# Fitting a Minibinder to the ATP Synthase Epsilon Chain

A site that mixes nonpolar side chains, charges and exposed backbone poses a problem of exchange: a binder must displace water while compensating the polar groups that it covers. Here the site lay mainly on the strands and loops of the ATP synthase epsilon chain from Candidatus Beckwithbacteria, and its partner was an 85-residue minibinder. All structures and binding effects described here were computed, and none was measured experimentally.

Target sequence: MAAKRLNLNILTQEEHVLSDEVDLVLAPASQGQIGILPGHASLLTQLSAGELFILKGPKMEVFAVSGGFLDIHRDQLTVMADSATRADDLSLAAAEAAKKRAEETLKQNLSDREFSLAEADLRKAVLELKVAKKRRKVYTG

Starting binder sequence: SSLEEEIKKFAQWLEDNKEIRELYKKYGPIFAFNLGKNKVDVTITFNGKKLHKEAEVDEDKAPEILIEILKELFKKALEEVKKEE

Predicted complex (target, then binder):
């Protein structure tokens, strides 16, 4: 019998972002959101950029993820993302500044590599700003 | 209402519904959904079976309809489990 909860690990190339036992994860997949409960069949799938929702008891936490992969096997759920930031830790000011810097960089004469990097920075900043704006009312209210 | 608000309501419903909690403790149901601009598509899988429902809905009502469909499918899954006992 599978465990009552999922063992969730959120990783990036640089760090372990979260390790916790959780009841439910909603992940942004390429074809829509998928919900993962304890006892889920094995699955490896690509993540889209978006909000990853985590339910533990009555509490819900939200992460901004910039894409990556999700692997679930025998209640071991691993999210490997380019970036993963807890929504509560996002700063509107920092996200706006990052967006502005990426926009300024894109106005320059860039190599293909520089352009791709700046575009990725912009996509990340836009996602984080969108998530931070949605969370502002809930967090402060 | 937003997807976040509706997920919280679903979470509370799961906590409040003992029979649904027993269902996923025993079978570990799997659910997937696609929340589009004017469409909701939900599937749950449990005990080798699949239940599916989709609806076209106004964009601003899609999160609410998603949660209603999830609840409906979990209730149907519970009824199917009871029939097989």
């Amino acid at each position: 019998m599978a465990a009552k909860r999922l063992n969730l690990n959120i990783l990036t190339q640089e760090e372990h972002v979260l390790s916790d036992e959780v009841d439910l994860v909603l992940a942004p997949a390429s074809q829509g959101q998928i919900g993962i409960l304890p006892g889920h069949a094995s699955l490896l799938t690509q993540l889209s950029a978006g909000e990853l929702f985590i339910l533990k008891g009555p509490k819900m936490e939200v992460f901004a993820v910039s894409g990556g992969f999700l692997d679930i096997h025998r209640d071991q759920l691993t999210v490997m993302a380019d970036s993963a930031t807890r929504a509560d830790d996002l700063s509107l000011a920092a996200a706006e500044a990052a967006k502005k810097r990426a926009e300024e960089t894109l106005k320059q004469n860039l190599s293909d590599r520089e352009f791709s990097l700046a575009e990725a920075d912009l996509r990340k900043a836009v996602l984080e700003l969108k998530v931070a704006k949605k969370r502002r009312k809930v967090y402060t209210g | 209402s937003s997807l976040e608000e509706e997920i919280k309501k679903f979470a509370q419903w799961l906590e409040d519904n003992k029979e649904i909690r027993e269902l996923y403790k025993k079978y570990g149901p799997i659910f997937a959904f696609n929340l589009g601009k004017n469409k909701v598509d939900v599937t749950i899988t449990f005990n080798g079976k699949k239940l599916h429902k989709e609806a076209e809905v106004d964009e601003d009502k899609a999160p609410e309809i998603l949660i209603e469909i999830l609840k409906e499918l979990f209730k149907k899954a519970l009824e199917e489990v009871k029939k097989e006992e």

At the outset, the binder's first helix lay against target Leu26, Phe53, Leu55 and Met60, and its first strand formed backbone hydrogen bonds with target Gln33 and Gly35. Each variant was made from, and compared with, the best design so far, called the template.

## The paired strand and its surroundings

Changing glutamate 15 to phenylalanine and phenylalanine 33 to tyrosine reduced predicted binding. Binder Glu15 had only grazed target Pro58, while Phe33 had rested on target Leu26 and Gln33. The variant could not be placed reliably on the target, so its contacts offered no explanation, and the template was retained.

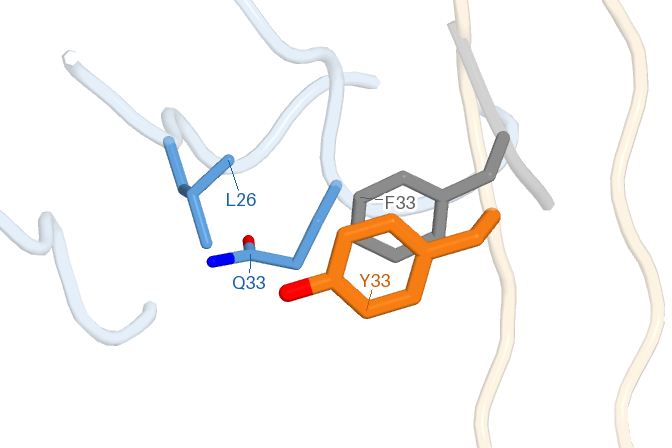
Phenylalanine 33 to tyrosine beside target Leu26 and Gln33, with the old side chain in gray, the new in orange and target residues in blue. Each close-up shows one of several predicted models, with close polar atoms joined by dashes; the text counts only contacts that most of the models share.

With lysine 25 to glutamate and phenylalanine 33 to tyrosine, the complex was predicted to be far tighter. The binder shifted, and its residue 25 exchanged a glancing contact with target Met1 for packing against target Lys4, where a negative charge plausibly suited better than a positive one. Binder Tyr33 kept the backbone bond to target Gln33 but lost contact with Leu26. This comparison could not divide the credit, and both substitutions entered the template.

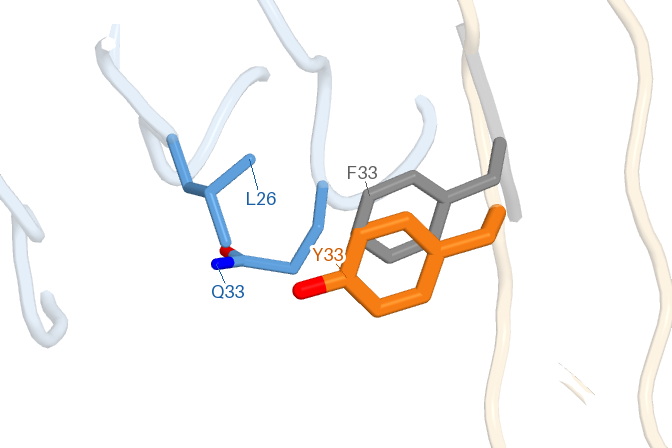
Phenylalanine 33 to tyrosine, with target Leu26 and Gln33.

After proline 29 to valine, the computed affinity was much higher. In the template, this binder loop residue had no stable target contact, and valine only brushed target Gly35 and Leu37. Such light contact hardly explained the gain, although removing the proline ring frees a backbone NH and may have relaxed the approach to the strand. Val29 was carried forward.

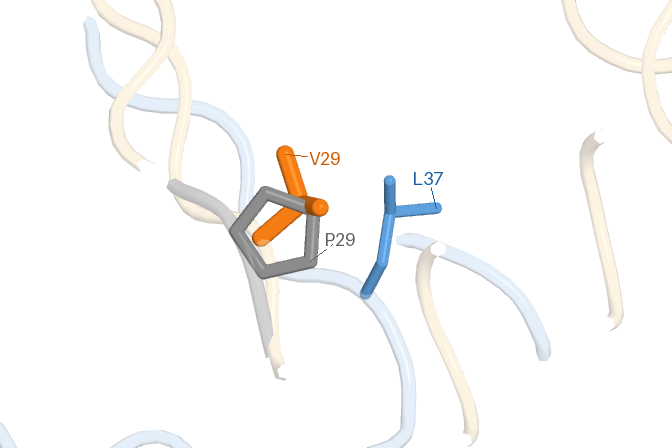
Proline 29 to valine, with target Leu37.

## The helical contacts and the strand edge

The joint effect of glutamate 4 to methionine and tyrosine 24 to isoleucine was a large loss of predicted binding. Binder Glu4, although near the like-charged target Glu51, had formed a salt bridge with Arg135 and touched Phe53 and Met60; methionine kept only Met60. Binder Ile24 reached target Leu37 but no longer Pro38. Binder Ile7 also lost target Leu55, and Glu25 lost a hydrogen bond to the target Lys4 backbone. Any of these losses could have contributed.

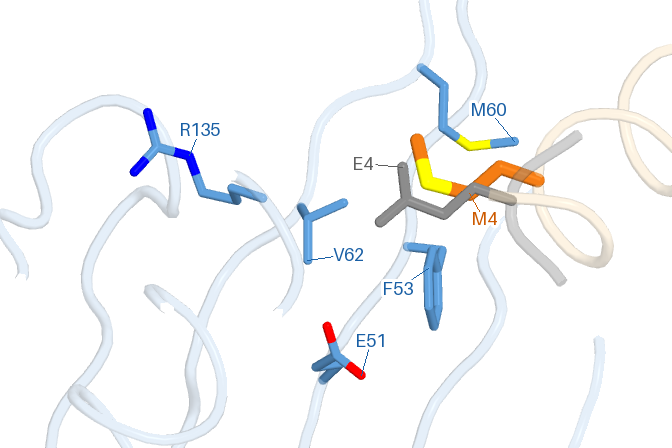
Glutamate 4 to methionine, with target Glu51, Phe53, Met60, Val62 and Arg135.

The variant bearing asparagine 34 to methionine and phenylalanine 74 to leucine was expected to form a looser complex. Methionine could not reproduce the amide's hydrogen bond to the target Gln31 backbone, and the smaller Leu74, in the binder's third helix, lost contact with target Leu37. Binder Val29 gained packing and a backbone bond with that leucine, apparently too little to compensate.

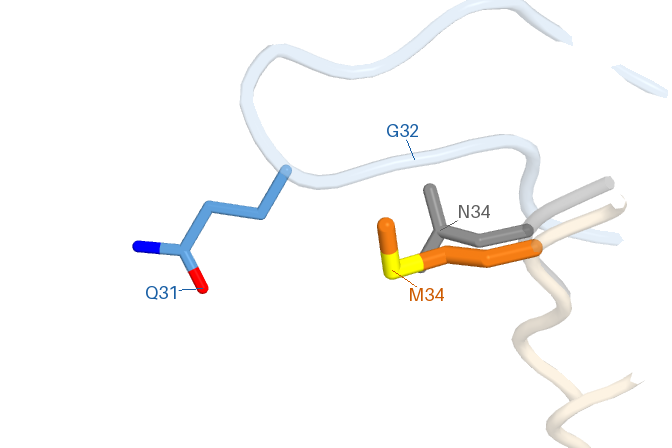
Asparagine 34 to methionine, with target Gln31 and Gly32.

After tyrosine 24 to phenylalanine and asparagine 34 to glycine, modelled affinity was much lower. Binder Phe24 still lay against target Leu37 and Pro38, but glycine gave up the bond to target Gln31. Elsewhere, binder Tyr33 gained a hydrogen bond to target Gln33, and Ile7 lost target Leu55. The pair left the share of each substitution unresolved.

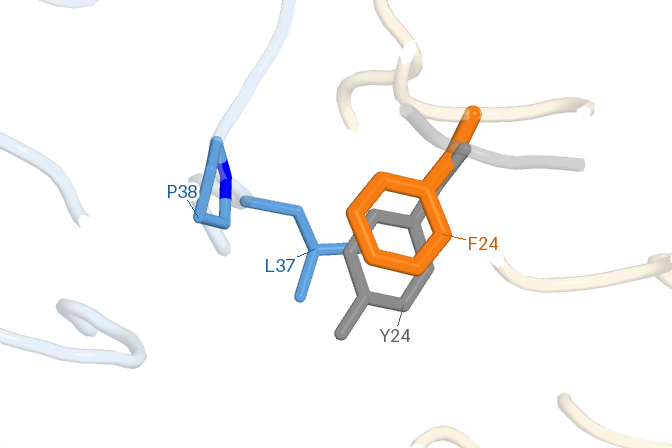
Tyrosine 24 to phenylalanine, with target Leu37 and Pro38.

Changing phenylalanine 31 to arginine sharply reduced predicted binding. The binder's ring had sat among target Leu24, Leu26 and Leu37, with its backbone bonded to Gly35. No dependable binding geometry emerged for the variant, presumably because a charged group was costly to bury among leucines.

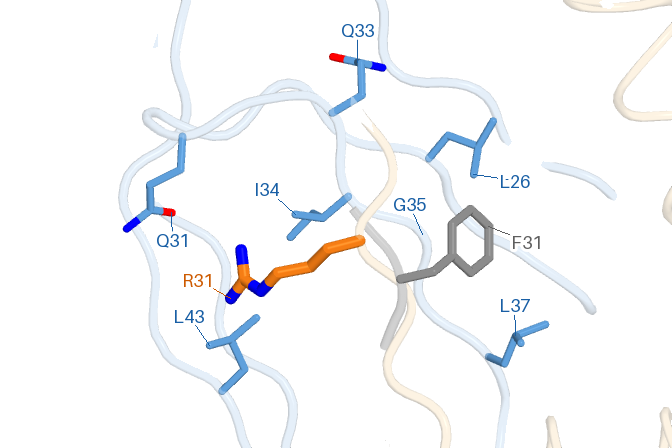
Phenylalanine 31 to arginine, superimposed on the template's pose, with target residues including Leu26, Gly35 and Leu37.

## The second helix and nearby packing

With tyrosine 24 to phenylalanine and glutamate 25 to alanine, the modelled complex was far looser. Binder Phe24 kept target Leu37 but exchanged Pro38 for Met1. Ala25, short and uncharged, lost both the packing and the hydrogen bond at target Lys4, and merely skimmed Met1 and His40. The second helix may thus have lost a polar anchor.

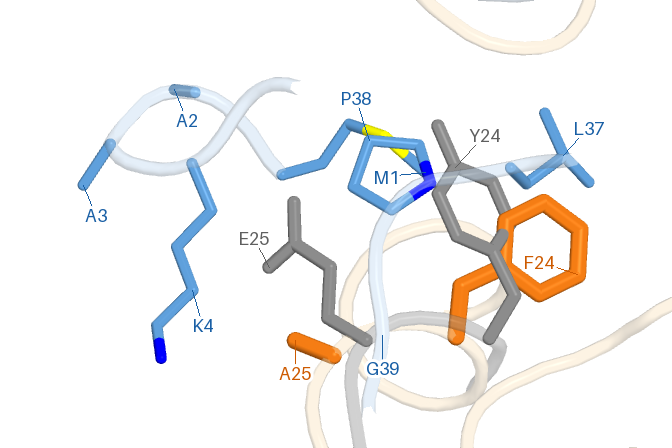
Tyrosine 24 to phenylalanine and glutamate 25 to alanine, with target residues including Met1, Lys4, Leu37 and Pro38.

After tyrosine 24 to phenylalanine alone, predicted affinity was lower. The ring still met target Leu37 and Pro38, so its own contacts did not explain the value of the hydroxyl. Farther away, binder Ile7 lost target Leu55, and Glu4 no longer lay near target Glu51. The penalty was smaller than in the two pairs containing Phe24, suggesting that Gly34 and Ala25 had each added a cost there.

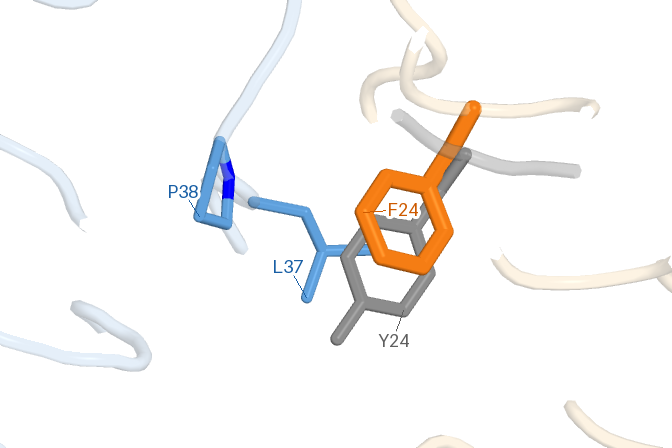
Tyrosine 24 to phenylalanine, beside target Leu37 and Pro38.

The effect of leucine 14 to valine was to weaken computed binding. The shorter side chain lost a marginal contact with target Leu37, while binder Ile7 parted from target Leu55 and Glu25 lost its bond to target Lys4. Valine is less suited to helices than leucine and may have altered how the binder's helices were seated. The template remained unchanged.

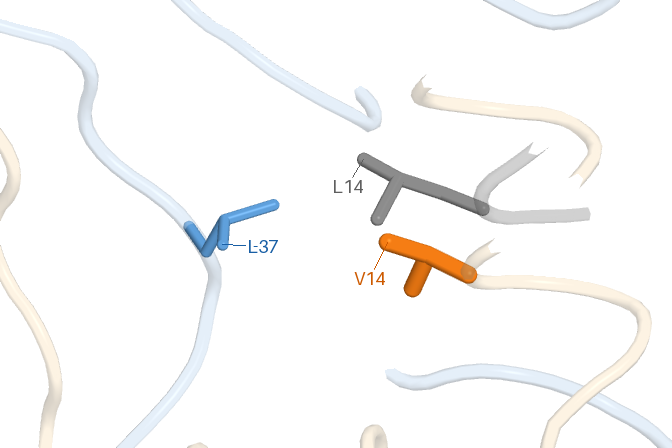
Leucine 14 to valine, with target Leu37.

## The leucine-rich surface

The complex bearing phenylalanine 31 to methionine and asparagine 34 to glycine was predicted to be about as tight as the template's. Binder Met31 retained target Gly35 and Leu37 but not Leu24 or Leu26; Gly34 lost the bond to target Gln31, and Ile30 lost target Leu43. However, binder Leu3, Phe10 and Ala11 gained packing on target Phe53, Leu24 and Leu55, respectively, which may have offset the losses. Neither substitution was kept.

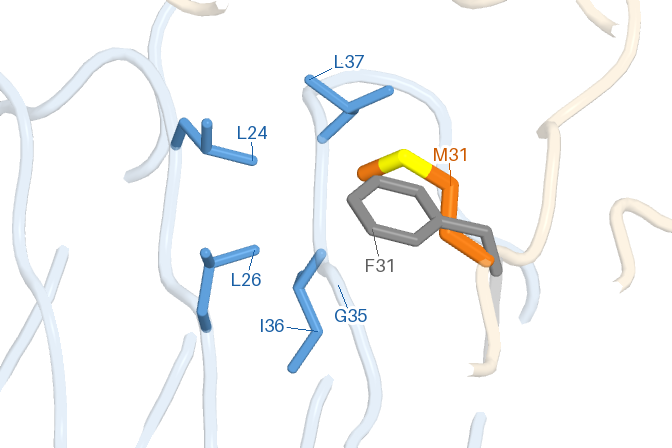
Phenylalanine 31 to methionine, with target Leu24, Leu26, Gly35, Ile36 and Leu37.

After the reversion of tyrosine 33 to phenylalanine, expected affinity was about the same. The backbone bond to target Gln33 persisted, and the ring regained target Leu26. Tyr33 stayed in the template, but its dispensable hydroxyl suggested that Glu25 had supplied the earlier joint gain.

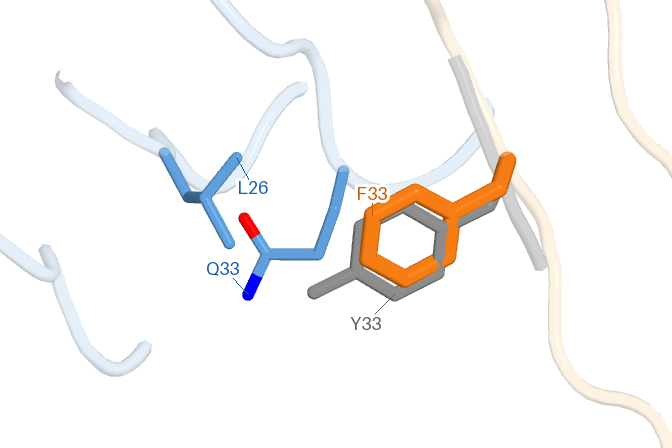
Tyrosine 33 to phenylalanine, with target Leu26 and Gln33.

Changing isoleucine 7 to phenylalanine left predicted binding essentially as it was. Isoleucine had touched target Leu26, Phe53, Leu55 and Met60, whereas the ring touched only Leu26. The contacts did not account for this tolerance, and Ile7 was retained.

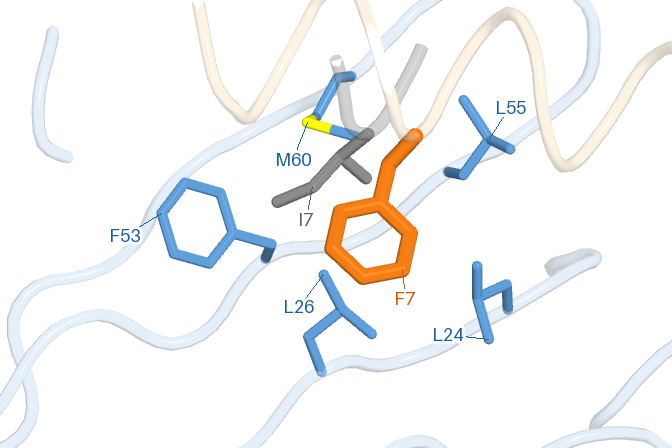
Isoleucine 7 to phenylalanine, with target Leu24, Leu26, Phe53, Leu55 and Met60.

## The target loops and the interface rim

With tyrosine 24 to phenylalanine and tyrosine 27 to histidine, the computed complex was far looser. Binder Phe24 held target Leu37 but lost Pro38. Neither side chain at binder position 27 made lasting target contact, so the cost beyond that of Phe24 alone was probably indirect, perhaps arising within the binder's fold.

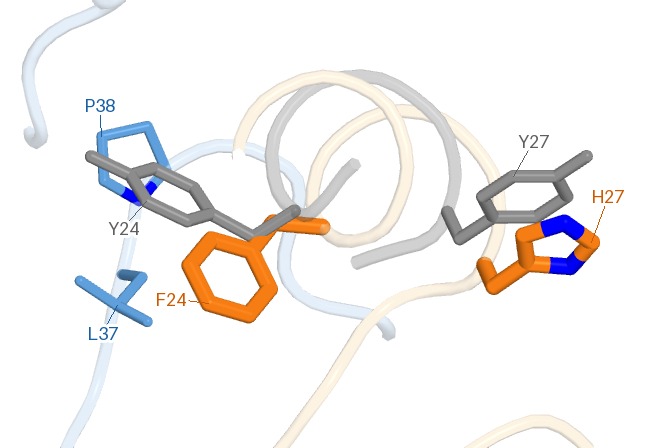
Tyrosine 24 to phenylalanine and tyrosine 27 to histidine, with target Leu37 and Pro38.

After valine 29 to isoleucine, modelled affinity was practically unchanged. Both branched residues only grazed target Gly35 and Leu37, so the additional carbon apparently found little to cover. The template kept valine.

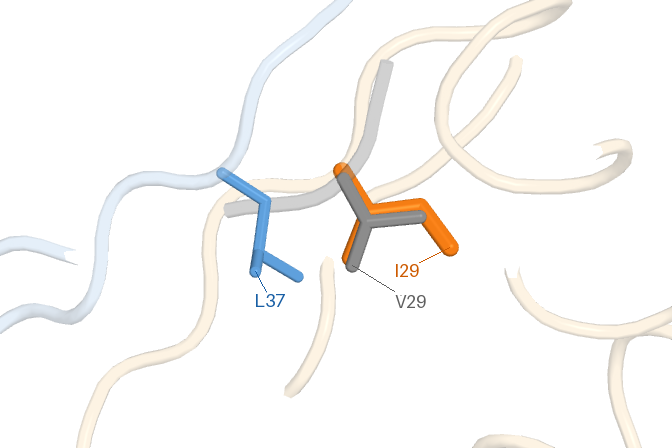
Valine 29 to isoleucine, with target Leu37.

Combining alanine 11 to valine with valine 29 to isoleucine also left predicted binding about level. Binder Ile29 behaved as before, while Val11 turned a faint contact with target Leu55 into packing on Leu24 and Leu55. Binder Glu15, however, came near target Asp23, and repulsion may have cancelled any benefit. The pair was not adopted.

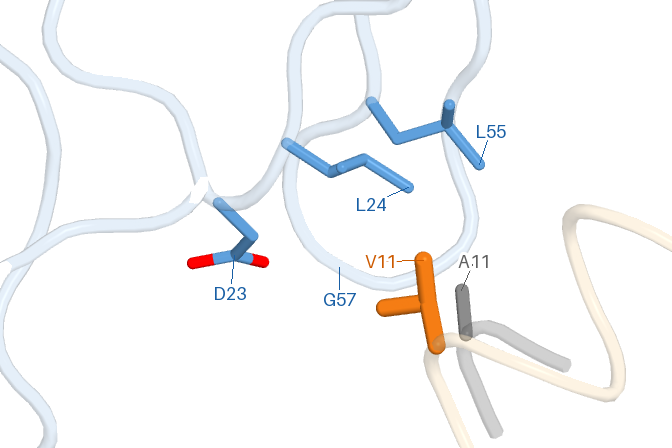
Alanine 11 to valine, with target Asp23, Leu24, Leu55 and Gly57.

The variant with glutamate 25 to aspartate and phenylalanine 74 to valine was expected to form a much looser complex. Aspartate preserved the charge but lost the bond to the target Lys4 backbone, probably for lack of reach. Target Leu37 lost its contacts with binder residues 31 and 74, although it gained Leu14 and Val29, the latter with a backbone bond. Either shortened side chain could have been responsible.

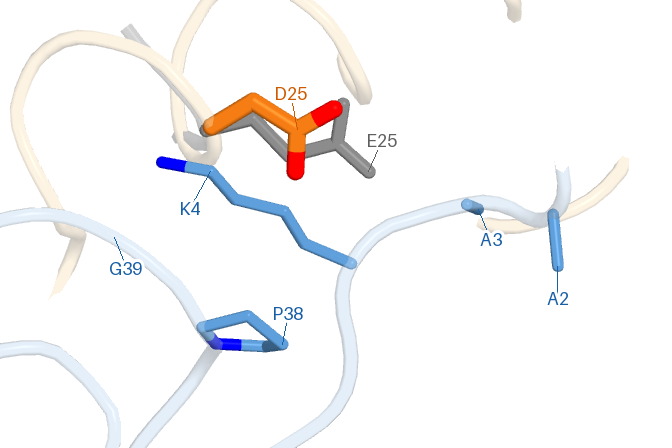
Glutamate 25 to aspartate, with target Ala2, Ala3, Lys4, Pro38 and Gly39.

After isoleucine 30 to glutamate and asparagine 34 to glutamine, predicted affinity was higher. Binder residue 30 moved from target Ala41 and Leu43 to His40, a plausible partner for a carboxylate. The longer Gln34 kept the hydrogen bond to the target Gln31 backbone and added packing there. Binder Phe10, Ala11 and Ala32 settled against target Leu24, Leu55 and Ile34, respectively, while Glu4 left target Phe53. Both substitutions entered the template, their separate contributions unknown.

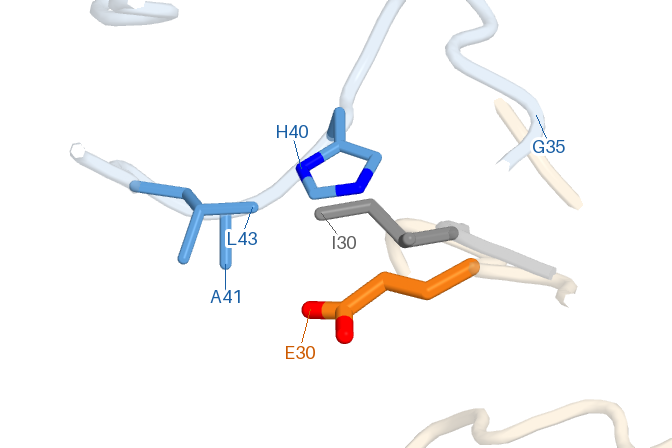
Isoleucine 30 to glutamate, with target Gly35, His40, Ala41 and Leu43.

## The whole interface

The best design carried Glu25, Val29, Glu30, Tyr33 and Gln34. It was predicted to bind far better than the starting binder, and its interface was modelled with confidence.

Final binder sequence: SSLEEEIKKFAQWLEDNKEIRELYEKYGVEFAYQLGKNKVDVTITFNGKKLHKEAEVDEDKAPEILIEILKELFKKALEEVKKEE

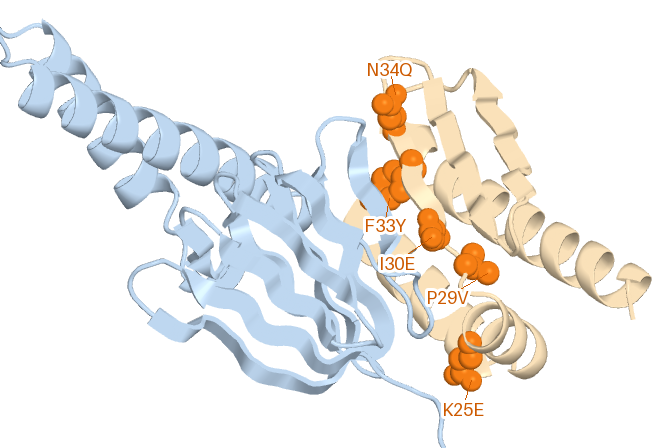
The final complex, with the target in pale blue, the binder in pale orange and side chains that differ from the start as orange spheres.

The predictions favored a binder strand paired with the backbone of target Gln33 and Gly35. Along it, binder position 31 called for a nonpolar side chain facing the target's leucines, position 33 accepted phenylalanine or tyrosine, and Glu30 and Gln34 were favored as a pair. Valine or isoleucine suited position 29 in the preceding loop. The binder's second helix did best with tyrosine at 24 against target Leu37 and Pro38, and glutamate at 25 reaching target Lys4. Its first helix tolerated larger nonpolar residues at 7 and 11.

The models disfavored proline at binder position 29, arginine at 31, phenylalanine at 24 and valine at 14. On the less direct evidence of paired substitutions, they also argued against shortening binder Glu25 or Phe74, or giving up the salt bridge from binder Glu4 to target Arg135.